Client: How does this minibinder sit on its target, a Streptomyces WYL domain-containing protein?

Target: MRITSRQTSTRTRTRTLADLIRSMDRRQAVTITYAPAGEEETVRTIEVHDIRTTEDGHIVVIAMCRLRGAERQFRIDDIAAYTLHRKAFAL

Starting binder: QYIIHMFEFPGEKGPEYALAIFDKKKNSWYLAIVEREKGKWVLISSSKISKKSAKLMIKIFRAHYKQKKIKDDVKDLDIKKIIQ

Computed backbone of the complex, before any changes:
Amino acid sequence: MRITSRQTSTRTRTRTLADLIRSMDRRQAVTITYAPAGEEETVRTIEVHDIRTTEDGHIVVIAMCRLRGAERQFRIDDIAAYTLHRKAFAL
Amino acid sequence: QYIIHMFEFPGEKGPEYALAIFDKKKNSWYLAIVEREKGKWVLISSSKISKKSAKLMIKIFRAHYKQKKIKDDVKDLDIKKIIQ
């Protein structure tokens, strides 16, 4: 099943977590719109490697950022929208 | 026959639930999202997942959400339909 998310109130954090966990197993890239408060919105394609809880109780996604070739952390609550890619990046 | 971990979340149309389901016969884990809307179950998504991802899901969700017992509020939930 292909899932596309728009930035609206129609999707919950639960569904985003499930999709990101599944993307790890399937090695699916995810294109996200990342909109942290007080910063410019960006669009990035990432490969999710892990999901963790910070000491402050936030959920962070640890992912390779395809464009920069570097691992970054993204707060799940700052992901405004995402699209799951159908094909795996790794062979 | 199944081991079920169930977590409740507030959703737009009522409570949503995330389930980590282990099928003992198939030795396989599944991740499912369901919602309870106006007395009906709606399957949002279901997929087979690795054991590693199931452990990760359970760890994260226990830290952030209330774990529910399936016998209390959800006894009419058909697990076979969820993991088909």

Consultant: The binder's strands lie along the target's helical stretch around T14 to R22, while its helix reaches target I21, M24, D25 and the strand around I51. All structures and outcomes here are computed; none comes from measuring affinity.

Client: Binder E12 touches target S9 and T10, strand residue L31 touches target A18 and I21, and Y65 hydrogen-bonds to target R13. True or false: E12F, L31A and Y65G strengthen binding.

Consultant: False; predicted binding is essentially unchanged, so the parent sequence stays. F12 meets target T12, while A31 and G65 lose contact. The original contacts may be dispensable, or the effects may cancel.

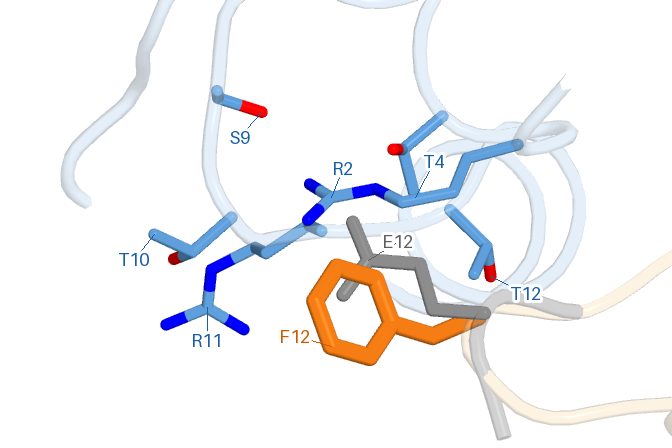
E12F near target S9, T10 and T12, with the old side chain gray, the new orange and the target blue. In every panel, a dashed line is a polar contact in that particular model; the text goes by what most predictions agree on, which may be fewer bonds.

Client: Binder M57, in the helix, rests on target I21. Does M57A, with E12L in the loop, make the binder stick better?

Consultant: No, predicted binding stays roughly level, and neither edit is kept. L12 meets target T12, and A57 only grazes I21. Shortening position 57 seems tolerable in this combination.

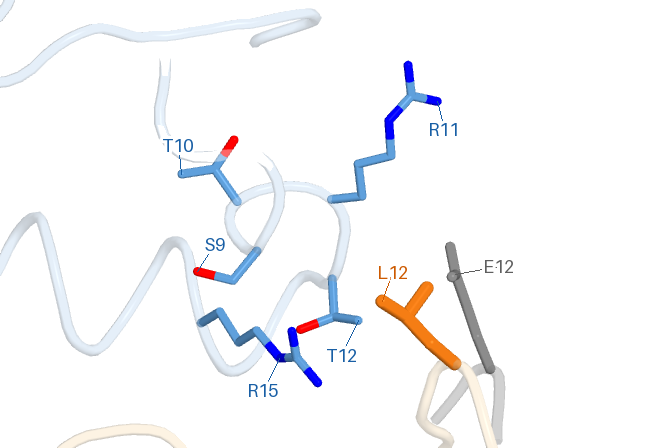
E12L near target S9, T10 and T12.

Client: Binder I44 lies against target R15. Should I expect I44F, with E12K and L31A, to leave binding intact?

Consultant: Expect a change, much for the worse, with no reliable placement on the target. L31A was tolerated earlier, so I suspect the bulky F44, or K12's positive charge near an arginine-rich surface.

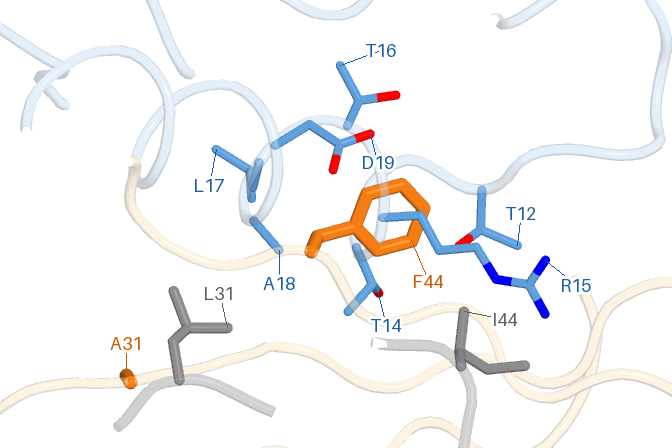
L31A and I44F overlaid on the parent's pose, near target R15 and A18.

Client: In the binder's helix, S53 hydrogen-bonds to target D25, and L56 touches target M24 and I51. Should S53I with L56D be avoided?

Consultant: Yes, predicted binding drops sharply, and no convincing complex forms. Aspartate probably suits that hydrophobic patch poorly, though I53 could also crowd target D25.

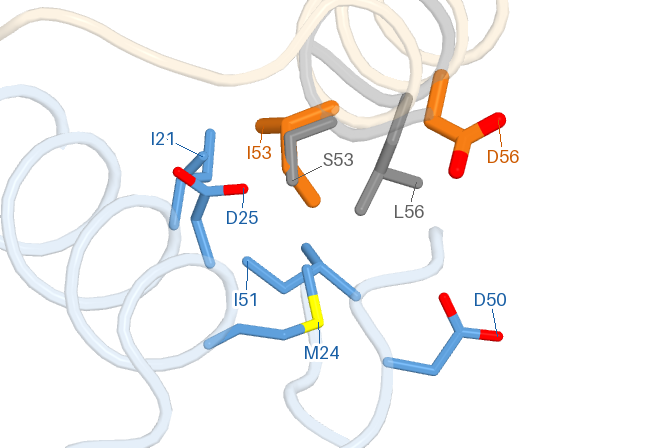
S53I and L56D near target M24, D25 and I51.

Client: Binder K59 and loop residue I70 make no lasting target contact. Do K59R and I70P, with S53A beside target D25, strengthen the hold?

Consultant: Yes, predicted binding strengthens, and this becomes the parent sequence. A53 rests against target D25 without the hydrogen bond; R59 and P70 make no lasting contact. Alanine may stabilize the helix, but no edit can be credited alone.

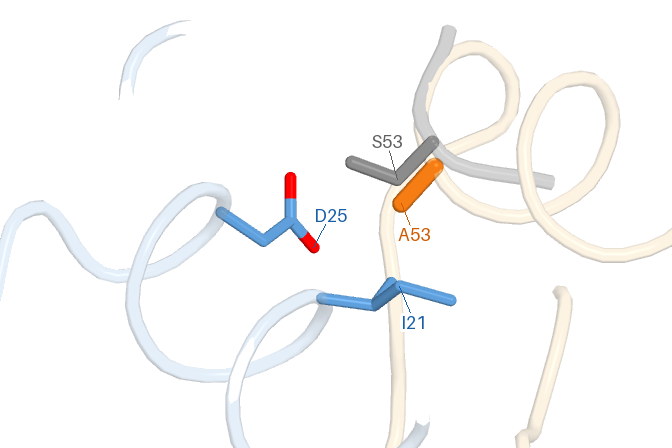
S53A beside target I21 and D25.

Client: Binder L31 touches target A18 and I21, and its backbone bonds to target R22. True or false: L31E with A53K strengthens binding.

Consultant: False; predicted binding is far weaker, with no dependable arrangement. E31 may put charge against nonpolar residues, or lysine may be too large at 53, despite target D25's opposite charge.

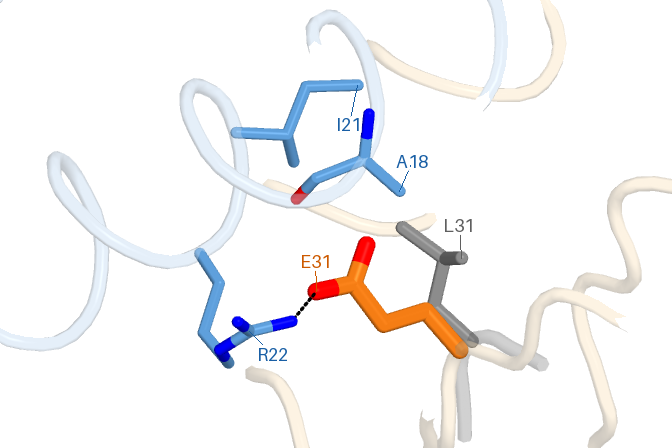
L31E near target A18, I21 and R22.

Client: Binder strand residue F9 touches target T14, and helix residue I60 touches target I51 and R52. Does F9W with I60Q make it stick better?

Consultant: No, predicted binding is much worse. W9 additionally reaches target L17 and Q60 keeps its neighbors, but binder E16 loses its salt bridge to target R15. The larger ring may shift the sheet, or glutamine may be too polar for its site.

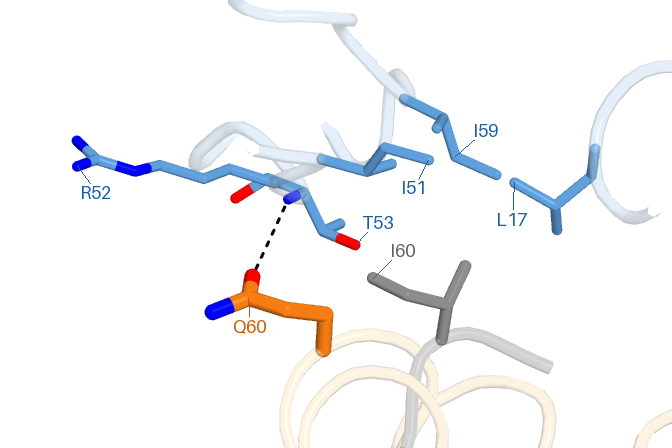
I60Q near target L17, I51 and R52.

Client: Binder E16, on a strand, pairs with target R15, while loop residue I49 grazes target R22 and D25. Should I expect E16D with I49A to change binding?

Consultant: Yes, for the better in the prediction, and both carry forward. D16 pairs with target R11, and A49 still grazes D25. Binder R59 now bonds to target I51's backbone, while L31 loses its contacts. The binder seems to settle differently, perhaps helped by the shorter acid.

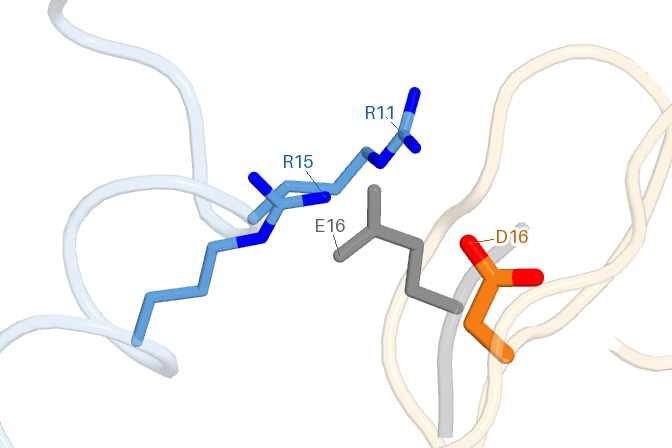
E16D with target R11 and R15.

Client: In the binder's helix, F61 touches target T14 and L17, while H64 bonds to target T53 and touches I59. Should F61Y with H64N be avoided?

Consultant: Yes, predicted binding drops. Y61 adds hydrogen bonds to target T14 and A18, and N64 keeps histidine's partners, but binder I33 loses target T14 and R15. Accommodating the hydroxyl may disturb nearby packing.

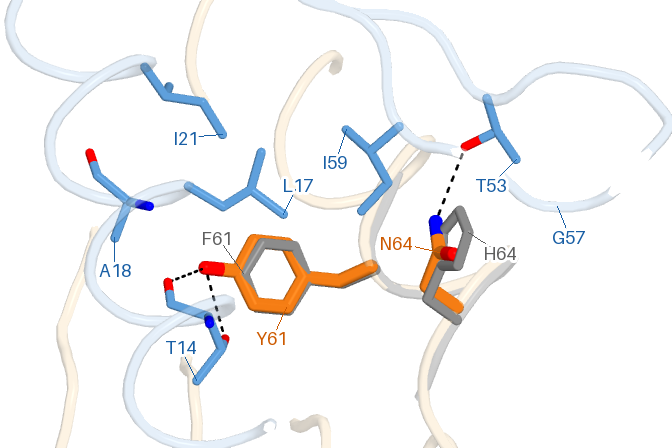
F61Y and H64N near target T14, L17, T53 and I59.

Client: Binder strand residue E35 forms salt bridges with target R11 and R15. Does E35T with F61Y strengthen the hold?

Consultant: No, predicted binding gets much weaker. T35 loses both bridges, and Y61 touches only target L17. Losing the acid probably matters, though both tyrosine designs fare poorly.

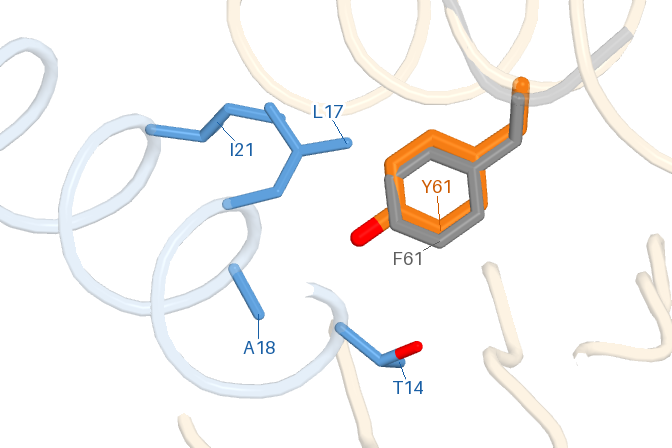
F61Y near target T14, L17 and A18.

Client: Binder R59 pairs with target D50 and bonds to I51; loop residue Y65 contacts target T10 and T14. True or false: R59Y and Y65W, with E35L, strengthen binding.

Consultant: False; predicted binding is far weaker, and the placement is uncertain. Salt bridges at both ends of the interface become impossible, which may matter more than tryptophan's bulk.

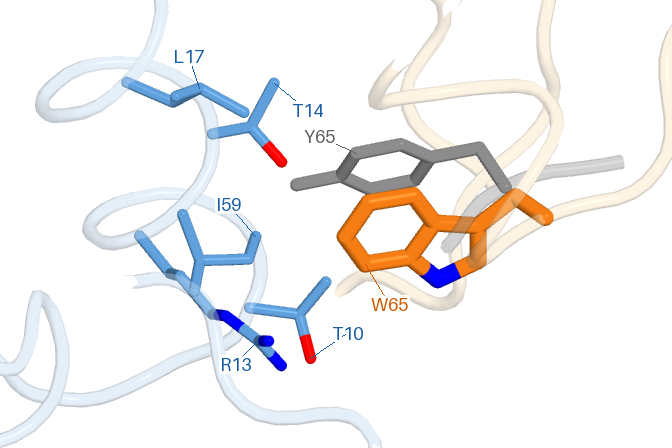
Y65W near target T10, R13 and T14.

Client: On the binder's strands, P10 touches target T10, and I33 touches target T14, R15 and A18. Does P10V with I33L make it stick better?

Consultant: No, predicted binding is much worse. V10 only brushes the target, and L33 keeps just R15. Isoleucine's branching may fit better, though losing proline could also alter the backbone.

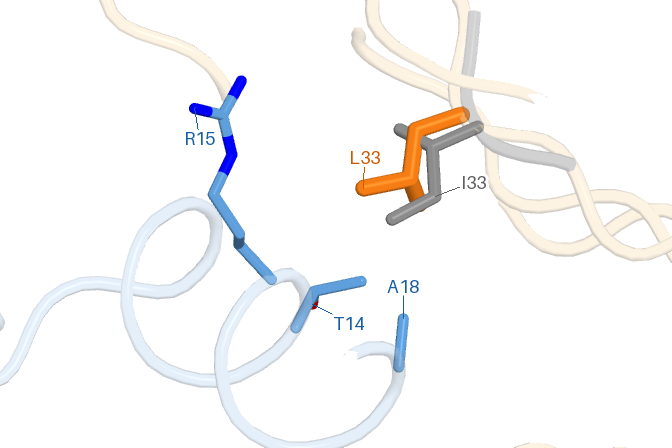
I33L near target T14, R15 and A18.

Client: Binder strand residue K48 grazes target D25, and M57 rests on target I21. Should I expect K48E with M57F to leave binding intact?

Consultant: Expect a change for the better; this becomes the parent sequence. Both positions keep their partners, while binder R36 and E37 engage target R11, and Y65 bonds to target R13. The ring may cover I21 better, or the extra negative charge may suit this basic target.

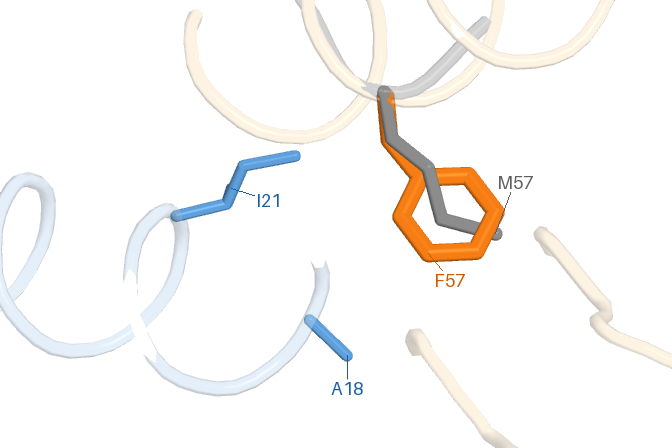
M57F beside target A18 and I21.

Client: Binder L56 now touches target I21, M24 and I51, I44 touches target R15, and E35 bridges both R11 and R15. Should E35Y, I44L and L56K be avoided?

Consultant: Yes, predicted binding falls steeply, leaving no trustworthy complex. Removing the acid and putting charge on the hydrophobic patch are both plausible causes.

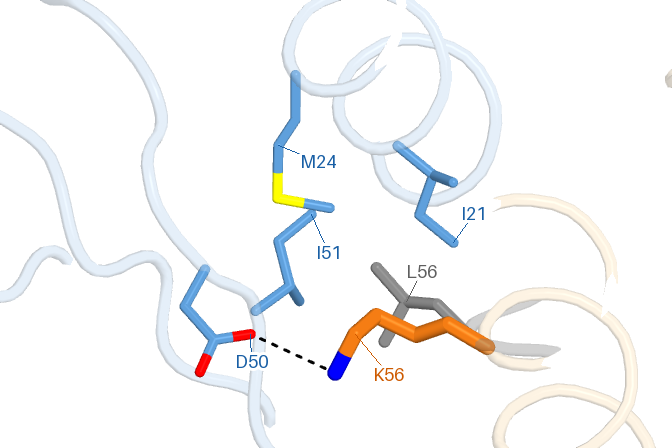
L56K near target I21, M24 and I51.

Client: Binder E37 shares target R11 with E35, on the same strand. Does E35K with E37A strengthen the hold?

Consultant: No, predicted binding gets far weaker. Both positions lose contact, and binder F9 and P10 come away from target T10. The acids probably anchor this end, where lysine would face repulsion.

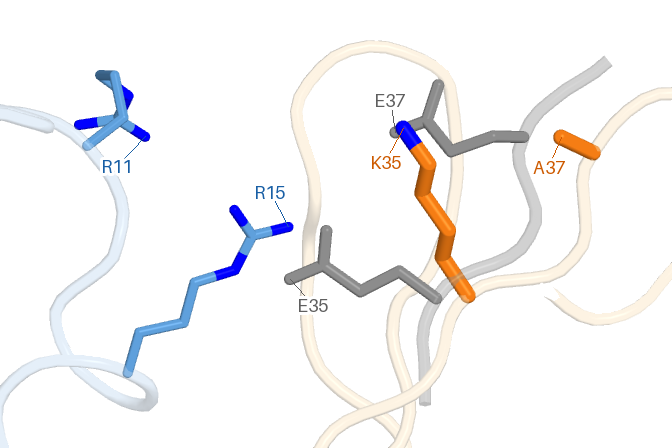
E35K and E37A near target R11 and R15.

Client: Binder I33 still spans target T14, R15 and A18, and strand residue S47 grazes target R22 and R26. True or false: I33V with S47G strengthens binding.

Consultant: False; predicted binding is much weaker. V33 reaches only target T14, and G47 just brushes R26. Like leucine, valine covers less of the target helix, although glycine may also loosen its strand.

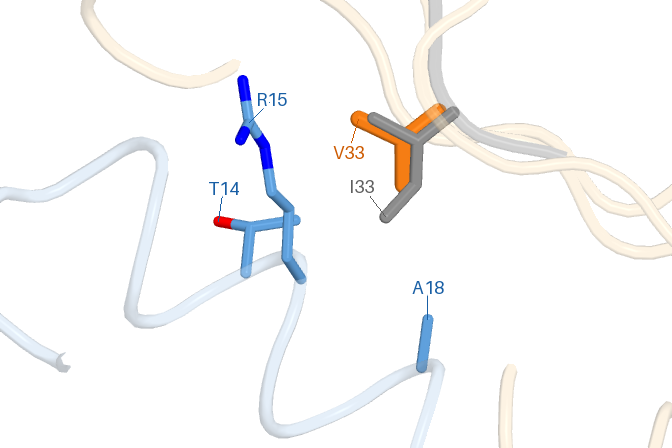
I33V near target T14, R15 and A18.

Client: Which design is best overall?

Consultant: The one combining E16D, K48E, I49A, S53A, M57F, K59R and I70P. It is predicted to bind far better than the start, with a confidently modelled interface.

Final binder: QYIIHMFEFPGEKGPDYALAIFDKKKNSWYLAIVEREKGKWVLISSSEASKKAAKLFIRIFRAHYKQKKPKDDVKDLDIKKIIQ

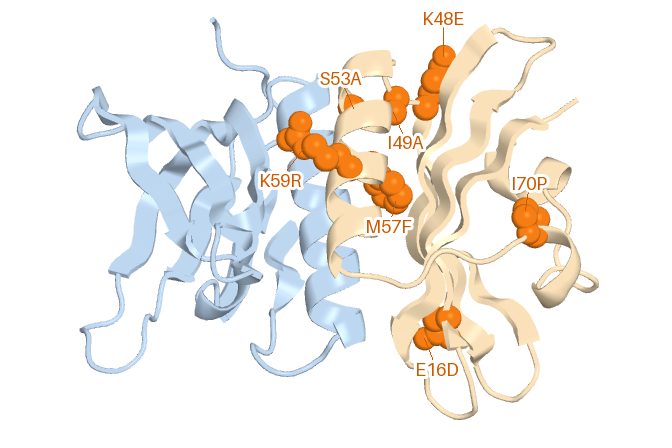
The final complex, with the target pale blue, the binder pale orange and changed side chains as orange spheres.

Client: What does this target want from a binder?

Consultant: The predictions favor acids at binder positions 16, 35 and 37 facing target R11, with E35 also reaching R15, and arginine at 59 facing target D50. They favor isoleucine at 33, and hydrophobic F9, L56, F57, I60 and F61 along target T14, L17, I21, M24 and I51. Beside target D25, a small residue at 53 fares best, while binder S50 and H64 supply hydrogen bonds to target D25 and T53.

They disfavor removing the acid at 35, charge at 56, large residues at 53, leucine or valine at 33, and tyrosine at 61. Every design combines edits, so these preferences remain inferences.